# Shaping a minibinder against Pseudomonas aspartate carbamoyltransferase

The binder covers a surface of Pseudomonas aspartate carbamoyltransferase where the N-terminal segment and several helices present aromatic, aliphatic and acidic side chains.

Target sequence: MPFSLAATTHVFTKTAEGGIQQVVAKQPADAAQVQWVRQHLQDIRERFLKGDFSGPAHIHGQDMPGLADLKAAKPGQMAITYKDIEGGAELAFKTSDPALVAALHQWFDAQLSDHGKDAMEGDAHHSEMMNK

Starting binder, 91 residues: LPDPAAMNRAELRRYRRELRRMIRYFKRERKRYRAELKALRREYARLKRNAEDTQAVRHALVEADWQAWFHEFMYNESRAALAEVNRLLRR

Structure prediction before any mutation:
């Protein structure tokens, strides 16, 4: 498979105002893998801006606490920014609504559980080191 | 994908044949992974109802969704490239 979950590392970092999702190719010299990661996260950002948090994690759809809040967020309630990072891409989520922060953190927990060994929880120092 | 604007007519014809093969492949795989997603969602629901461990199915769901996205993306990219190759060959 030229593009797979196992060829990438996913880092989910909770922050006080939201969170950071980073995806990097395990072989960052593979330009095609890096480009596909970047294109995929840009598409994910567009889905999130439309309230579609049910993509790969749709198994937690109506069962997941907080998902309804994420889907009901009005345009502008959560800022989602994209940037290239070394070997991949980053989405940064920021909101002033504490209920949306809590819902995002629950969604991150579900992502960590769903991805298993292909994902890890980050912190501010860990995320900064990966952003070099 | 290679840049069609950098190709001569013989290269364009070879690339057109390759793109047609790629389009068939990506279309088939997209359909397969979408079907896989549906089957996995049913299995997930069954495991949940029975209070059984769902980790393996949840991981497979994430992988199948990434694969469905990838094959959809590549299908669309190959279709766009084929349209450009056909345009250049008509000149």
């Amino acid at each position: 498979m030229p593009f797979s979950l196992a060829a990438t590392t996913h880092v989910f970092t909770k922050t006080a105002e939201g969170g950071i999702q980073q995806v990097v190719a395990k072989q960052p010299a593979d330009a095609a893998q890096v480009q596909w990661v970047r294109q995929h996260l840009q598409d994910i950002r567009e889905r999130f801006l439309k309230g579609d948090f049910s993509g790969p994690a749709h198994i937690h759809g109506q069962d997941m606490p907080g998902l309804a809040d994420l889907k009901a967020a009005k345009p502008g309630q959560m800022a989602i920014t994209y940037k290239d990072i070394e070997g991949g891409a980053e989405l940064a989520f920021k909101t002033s609504d504490p209920a949306l922060v809590a819902a995002l953190h629950q969604w991150f927990d579900a992502q960590l559980s769903d991805h298993g060994k292909d994902a890890m929880e980050g912190d501010a120092h860990h995320s900064e080191m990966m952003n070099k | 994908l290679p840049d069609p604007a950098a190709m001569n007519r013989a290269e364009l014809r070879r690339y057109r044949r390759e793109l047609r093969r790629m389009i068939r492949y990506f279309k088939r795989e997209r359909k397969r992974y979408r079907a896989e997603l549906k089957a996995l969602r049913r299995e997930y629901a069954r495991l949940k109802r029975n209070a059984e461990d769902t980790q393996a199915v949840r991981h497979a769901l994430v992988e199948a969704d990434w694969q469905a996205w990838f094959h959809e993306f590549m299908y669309n990219e190959s279709r766009a490239a084929l349209a450009e190759v056909n345009r250049l060959l008509r000149r």

All structures and effects on binding are computed predictions, not measurements. Each trial edits the parent, the best design so far, which only an improvement replaces. Target residues are labelled as such; all others are the binder's.

## Across both helices

Trial 1. Arg41 hydrogen-bonds to target His58, and Glu63 to the backbone of target Leu5. If Arg41Leu + Glu63Leu were made, would predicted binding suffer?

Result: Yes, severely. The binder cannot be placed reliably, perhaps because leucine side chains can make neither hydrogen bond.

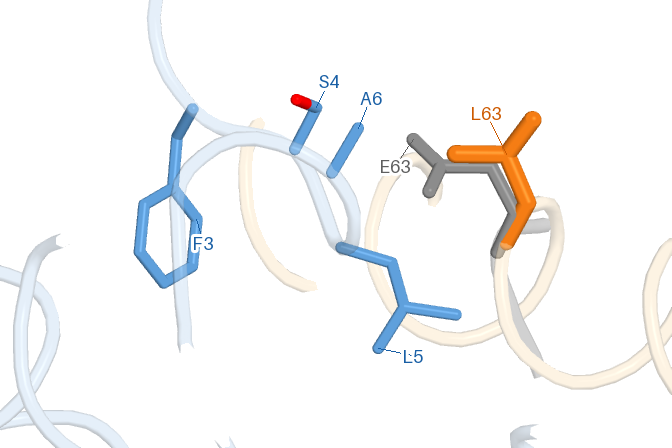
Glu63Leu overlaid on the parent's pose near target Ser4 and Leu5, with the old side chain gray, the new orange and target residues blue. In every panel, a dashed line is a polar contact in that particular model; the text goes by what most predictions agree on, which may be fewer bonds.

Trial 2. Phe70 rests against target Pro2, Phe3 and Trp36, and Phe73 against target Gln39. In which direction does Phe70Tyr + Phe73Tyr push predicted binding?

Result: Downward. Both rings keep their partners, and Tyr73 also touches target Trp36 and hydrogen-bonds to target Gln39. These contacts do not explain the decline.

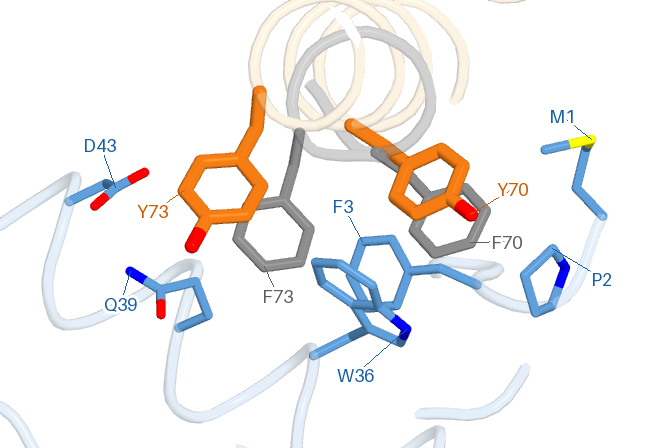
Phe70Tyr + Phe73Tyr with target Phe3, Trp36 and Gln39.

Trial 3. Glu63 and Phe70 hold the target's N-terminal segment, while Glu77 has no lasting partner. Does Glu63Asp + Phe70His + Glu77Arg improve, impair or maintain modelled binding?

Result: Likely impairs. No dependable pose emerges, so contacts cannot identify the cause.

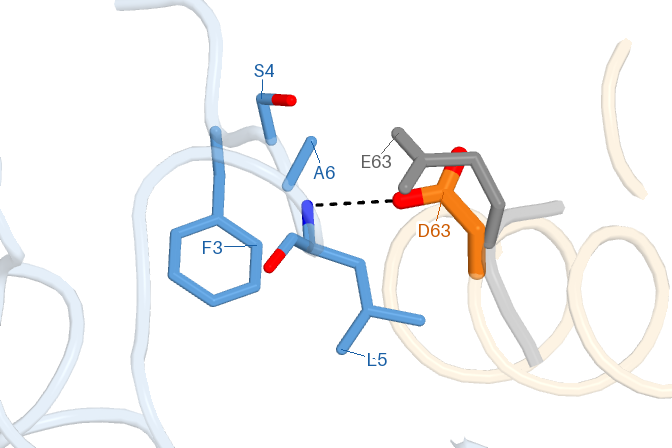
Glu63Asp beside target Ser4 and Leu5.

Trial 4. Phe26 has no steady target contact, Glu63 meets target Ser4 and Leu5, and Trp69 spans target Phe3, Gln39, His40 and Asp43. Would predicted binding suffer under Phe26His + Glu63Asp + Trp69Gln?

Result: No, it holds roughly steady, and the parent stays. The binder shifts: Gln69 meets target Trp36, and Asp63 sits near the like charge of target Asp118. New contacts, including Trp66 with target Val23, may offset the losses.

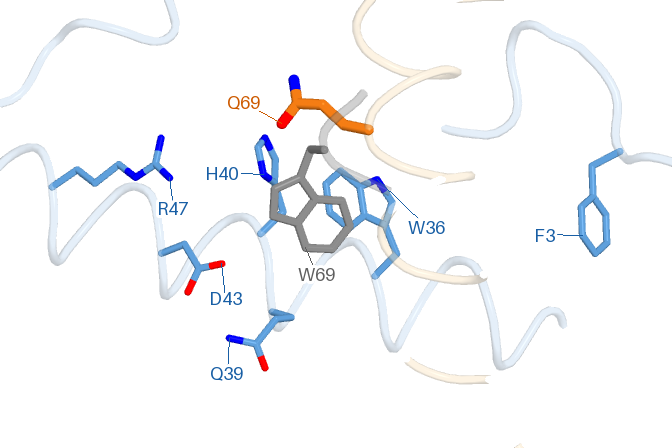
Trp69Gln among target Trp36, His40 and Asp43.

## Around target His58

Trial 5. Leu1 has no regular target partner, and Asp65 touches target Pro56. Which way does Leu1Met + Asp65Tyr push computed binding?

Result: Downward. Tyr65 instead meets target Gly55, His58 and Ile59. A large ring may suit this spot less well than a short acid.

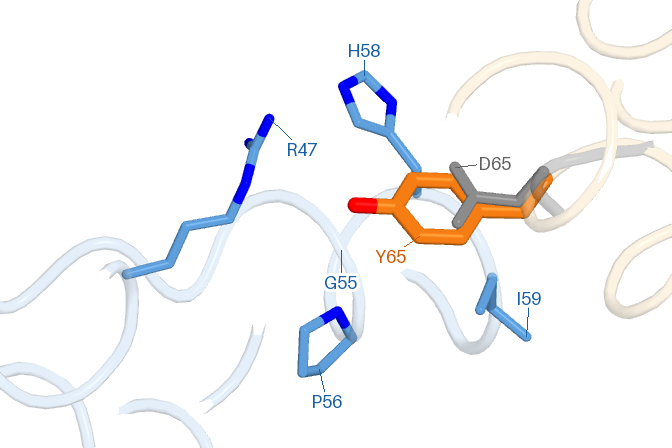
Asp65Tyr near target Gly55, Pro56, His58 and Ile59.

Trial 6. Leu61 lies against target Ile59, Asp65 against target Pro56, and Phe70 against target Pro2, Phe3 and Trp36. Is Leu61Asp + Asp65His + Phe70Met expected to improve, impair or maintain binding?

Result: Likely impairs. Asp61 hydrogen-bonds to target His58 and His65 to the backbone of target Gly55, while Met70 loses target Pro2. The new bonds may not repay placing a charge against isoleucine.

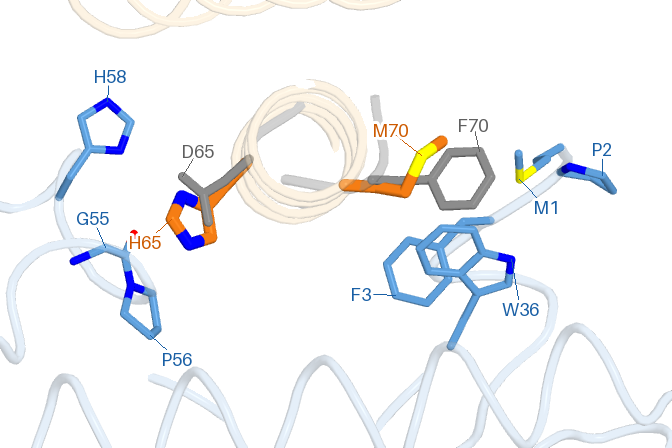
Asp65His + Phe70Met with target Phe3, Trp36 and Gly55.

Trial 7. Tyr25 and Phe26 lack steady target contacts, while Arg41 leans on and hydrogen-bonds to target His58. If Tyr25Glu + Phe26His + Arg41Gln were made, would predicted binding suffer?

Result: No, it improves, and all three edits carry forward. Gln41 only grazes target His58, Glu25 and His26 remain unengaged, and Gln55 gains a hydrogen bond to the backbone of target Asp114. Arginine appears dispensable at 41, but the source of the gain is unclear.

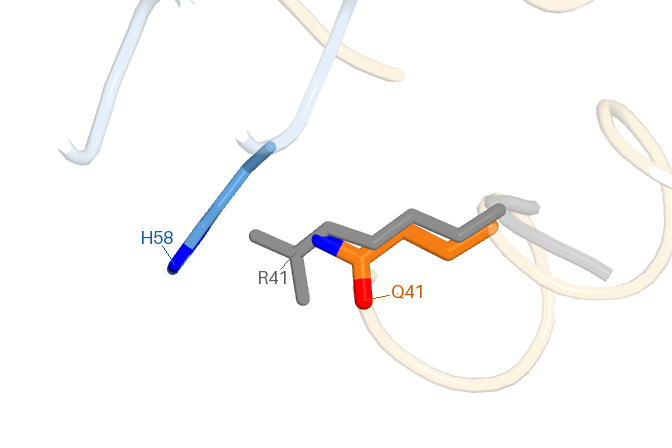
Arg41Gln beside target His58.

## Along helix 2, toward target Phe3 and Trp36

Trial 8. Phe70 sits against target Pro2, Phe3 and Trp36, and Glu77 is unengaged. In which direction does Phe70His + Glu77Arg push modelled binding?

Result: Steeply downward. The pose becomes uncertain, possibly because this parent depends on phenylalanine's hydrophobic packing.

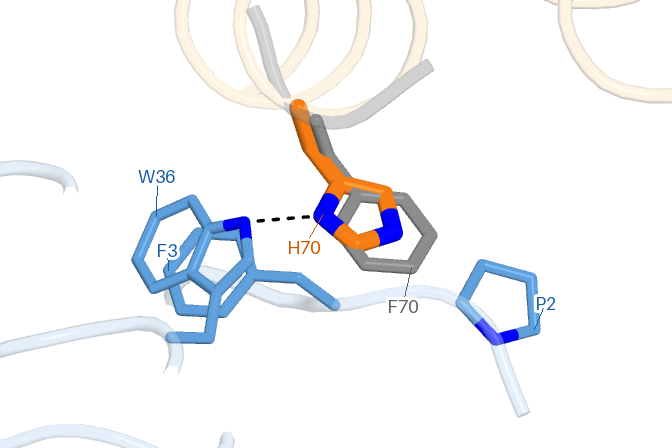
Phe70His with target Pro2, Phe3 and Trp36.

Trial 9. Trp69 packs broadly and hydrogen-bonds to target Asp43, while Phe70 meets target Pro2, Phe3 and Trp36. Does Trp69Gln + Phe70His improve, impair or maintain predicted binding?

Result: Likely improves, and both edits are kept. Both new side chains touch target Trp36, His70 and now His26 touch target Phe3, and Glu63 gains a hydrogen bond to target Ser4. Since His70 fares poorly in variants retaining Trp69, the smaller residues may work as a pair.

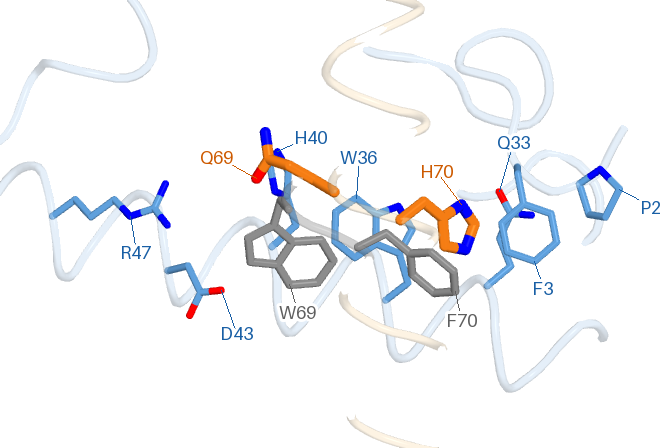
Trp69Gln + Phe70His near target Phe3, Trp36 and Asp43.

Trial 10. His26 and His70 share target Phe3, and Asp65 now rests on target Ile59. Would computed binding suffer with His26Asn + Asp65Glu + His70Lys?

Result: Yes, greatly. Lys70 adds a hydrogen bond to target Gln33 and Glu65 moves to target Pro56, but Asn26 and Met74 lose target Phe3. Thinner packing around that ring may contribute.

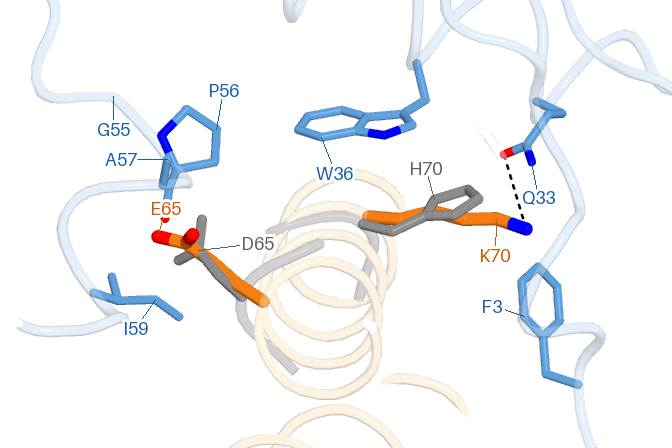
Asp65Glu + His70Lys with target Phe3, Gln33, Pro56 and Ile59.

Trial 11. Leu61 and Asp65 contact target Ile59, while Phe73 covers target Gln35, Trp36 and Gln39. Which way does Leu61Ile + Asp65Asn + Phe73Ile move predicted binding?

Result: Sharply downward. No reliable placement is found. Isoleucine branches close to the backbone and may fit this helix poorly, though losing the charge at 65 could also matter.

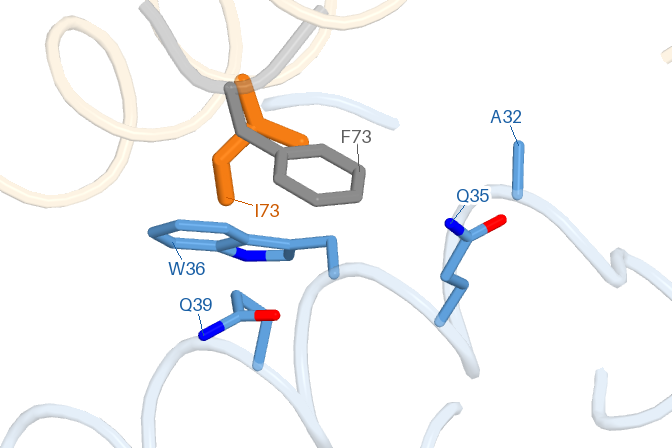
Phe73Ile overlaid on the parent's pose near target Gln35, Trp36 and Gln39.

Trial 12. His70 touches target Phe3 and shares target Trp36 with Phe73. Is His70Phe + Phe73Tyr expected to improve, impair or maintain binding?

Result: Likely impairs, by a wide margin. Phe70 keeps both partners, but Tyr73 loses target Gln35, and His26, Gln67 and His71 lose target Phe3. The larger side chains may disturb their neighbours' fit.

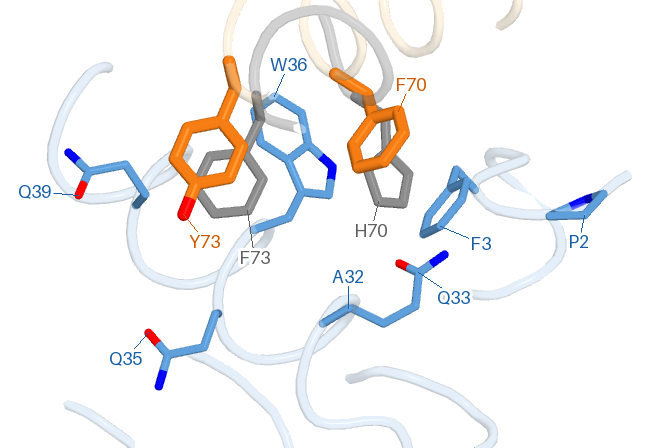
His70Phe + Phe73Tyr among target Phe3, Gln35 and Trp36.

Trial 13. Gln41 now hydrogen-bonds to target His58, while Gln69 and His70 meet target Trp36. If Gln41His + Gln69Leu + His70Met were made, would modelled binding suffer?

Result: Yes. The replacements keep those contacts, so losses elsewhere may be responsible: His26 leaves target Phe3, and hydrogen bonds from His59 to target Asp118 and Glu63 to target Ser4 disappear.

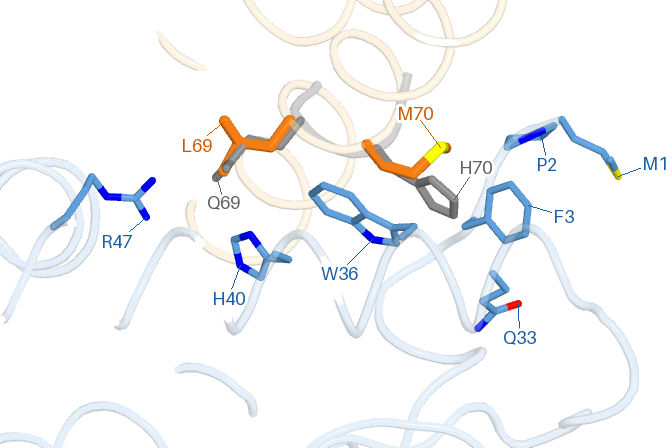
Gln69Leu + His70Met beside target Phe3 and Trp36.

Trial 14. Ala56 has no lasting partner, Asp65 touches target Ile59, and Gln69 touches target Trp36. In which direction does Ala56Pro + Asp65Tyr + Gln69Trp push predicted binding?

Result: Far downward. The binder has no convincing pose. Proline may distort helix 2, and the bulky rings may crowd the interface.

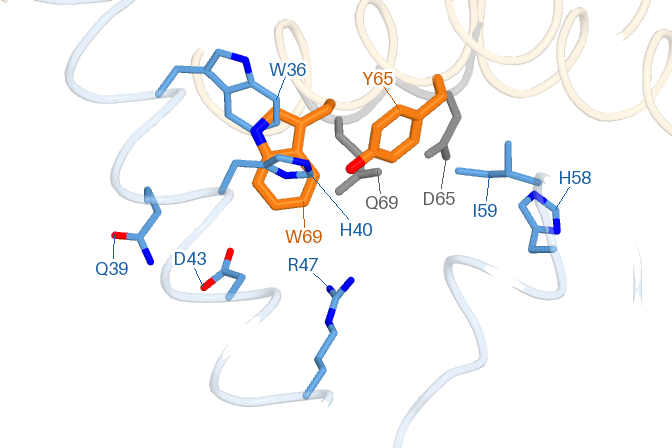
Asp65Tyr + Gln69Trp overlaid on the parent's pose near target Trp36, His40 and Ile59.

## The rim of the interface

Trial 15. Gln41 hydrogen-bonds to target His58, and Glu77 now to target Gln35. Does Gln41Tyr + Glu77Tyr improve, impair or maintain computed binding?

Result: Likely impairs. Tyr41 lies against target Ile59 and Tyr77 against target Ala32, apparently a poor exchange for the hydrogen bonds.

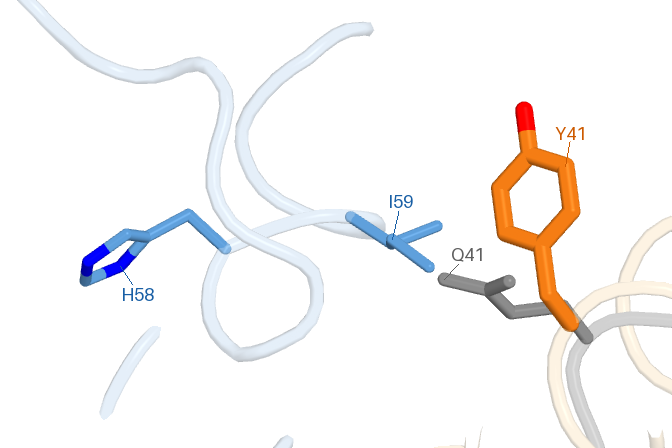
Gln41Tyr with target His58 and Ile59.

Trial 16. Glu63 hydrogen-bonds to target Ser4 and Leu5 but sits near the negative target Asp118; Glu77 bonds to target Gln35. Would predicted binding suffer under Glu63Asp + Glu77Arg?

Result: No, it improves, and both edits are kept. Asp63 retains the bond to the backbone of target Leu5 and clears target Asp118, plausibly easing repulsion in this pose. Arg77 still bonds to target Gln35 and also reaches target Ala32. Both edits appear in earlier unsuccessful variants, so context seems to matter.

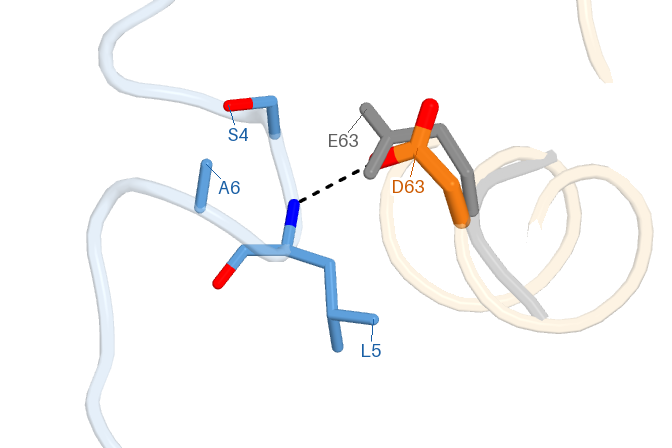
Glu63Asp near target Ser4, Leu5 and Ala6.

Trial 17. Arg58 hydrogen-bonds to target Ser113 and forms a salt bridge with target Asp114; His59 touches target His115 and bonds to target Asp118. Which way does Arg58Val + His59Pro push modelled binding?

Result: Strongly downward. The pose is unresolved, probably because neither replacement can supply those polar bonds and proline disrupts helices.

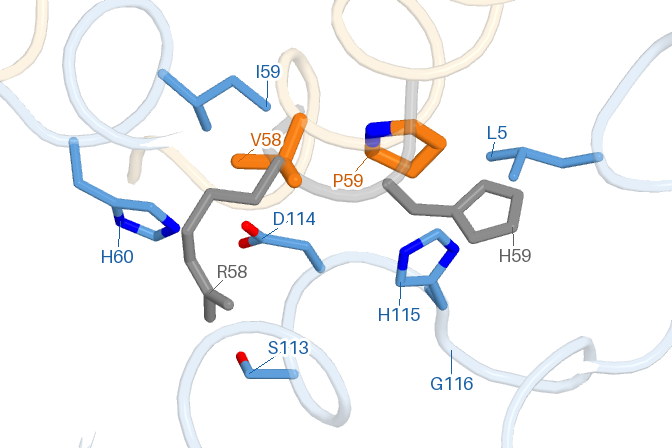
Arg58Val + His59Pro with target Ser113, Asp114 and His115.

## The whole interface

The best design comes from trial 16 and is predicted to bind far better than the start. It carries Tyr25Glu + Phe26His + Arg41Gln + Glu63Asp + Trp69Gln + Phe70His + Glu77Arg.

Final sequence: LPDPAAMNRAELRRYRRELRRMIREHKRERKRYRAELKALQREYARLKRNAEDTQAVRHALVDADWQAQHHEFMYNRSRAALAEVNRLLRR

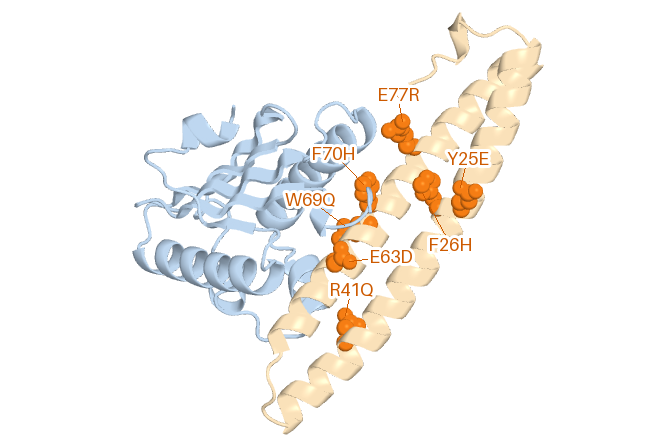
The final complex, with the target pale blue, the binder pale orange and side chains changed from the start as orange spheres.

The predictions favor an interface carried by helix 2. At one end, Arg58 and His59 offer positive charge and hydrogen bonding to target Asp114 and Asp118. In the middle, Val62 and Trp66, both untested, supply hydrophobic packing, with short acids preferred at 63 and 65.

Around target Phe3 and Trp36, the favored combination is polar Gln69 with compact His70, supported by Phe73's flat ring, His26, His71 and Met74. At the rim, hydrogen-bonding Gln41 and Arg77 suit target His58 and Gln35.

The predictions argue against proline in helix 2, rings at 65, tyrosine or isoleucine at 73, and trading polar bonds for bulk. Because every trial combines edits, these preferences apply most safely to the combinations tested.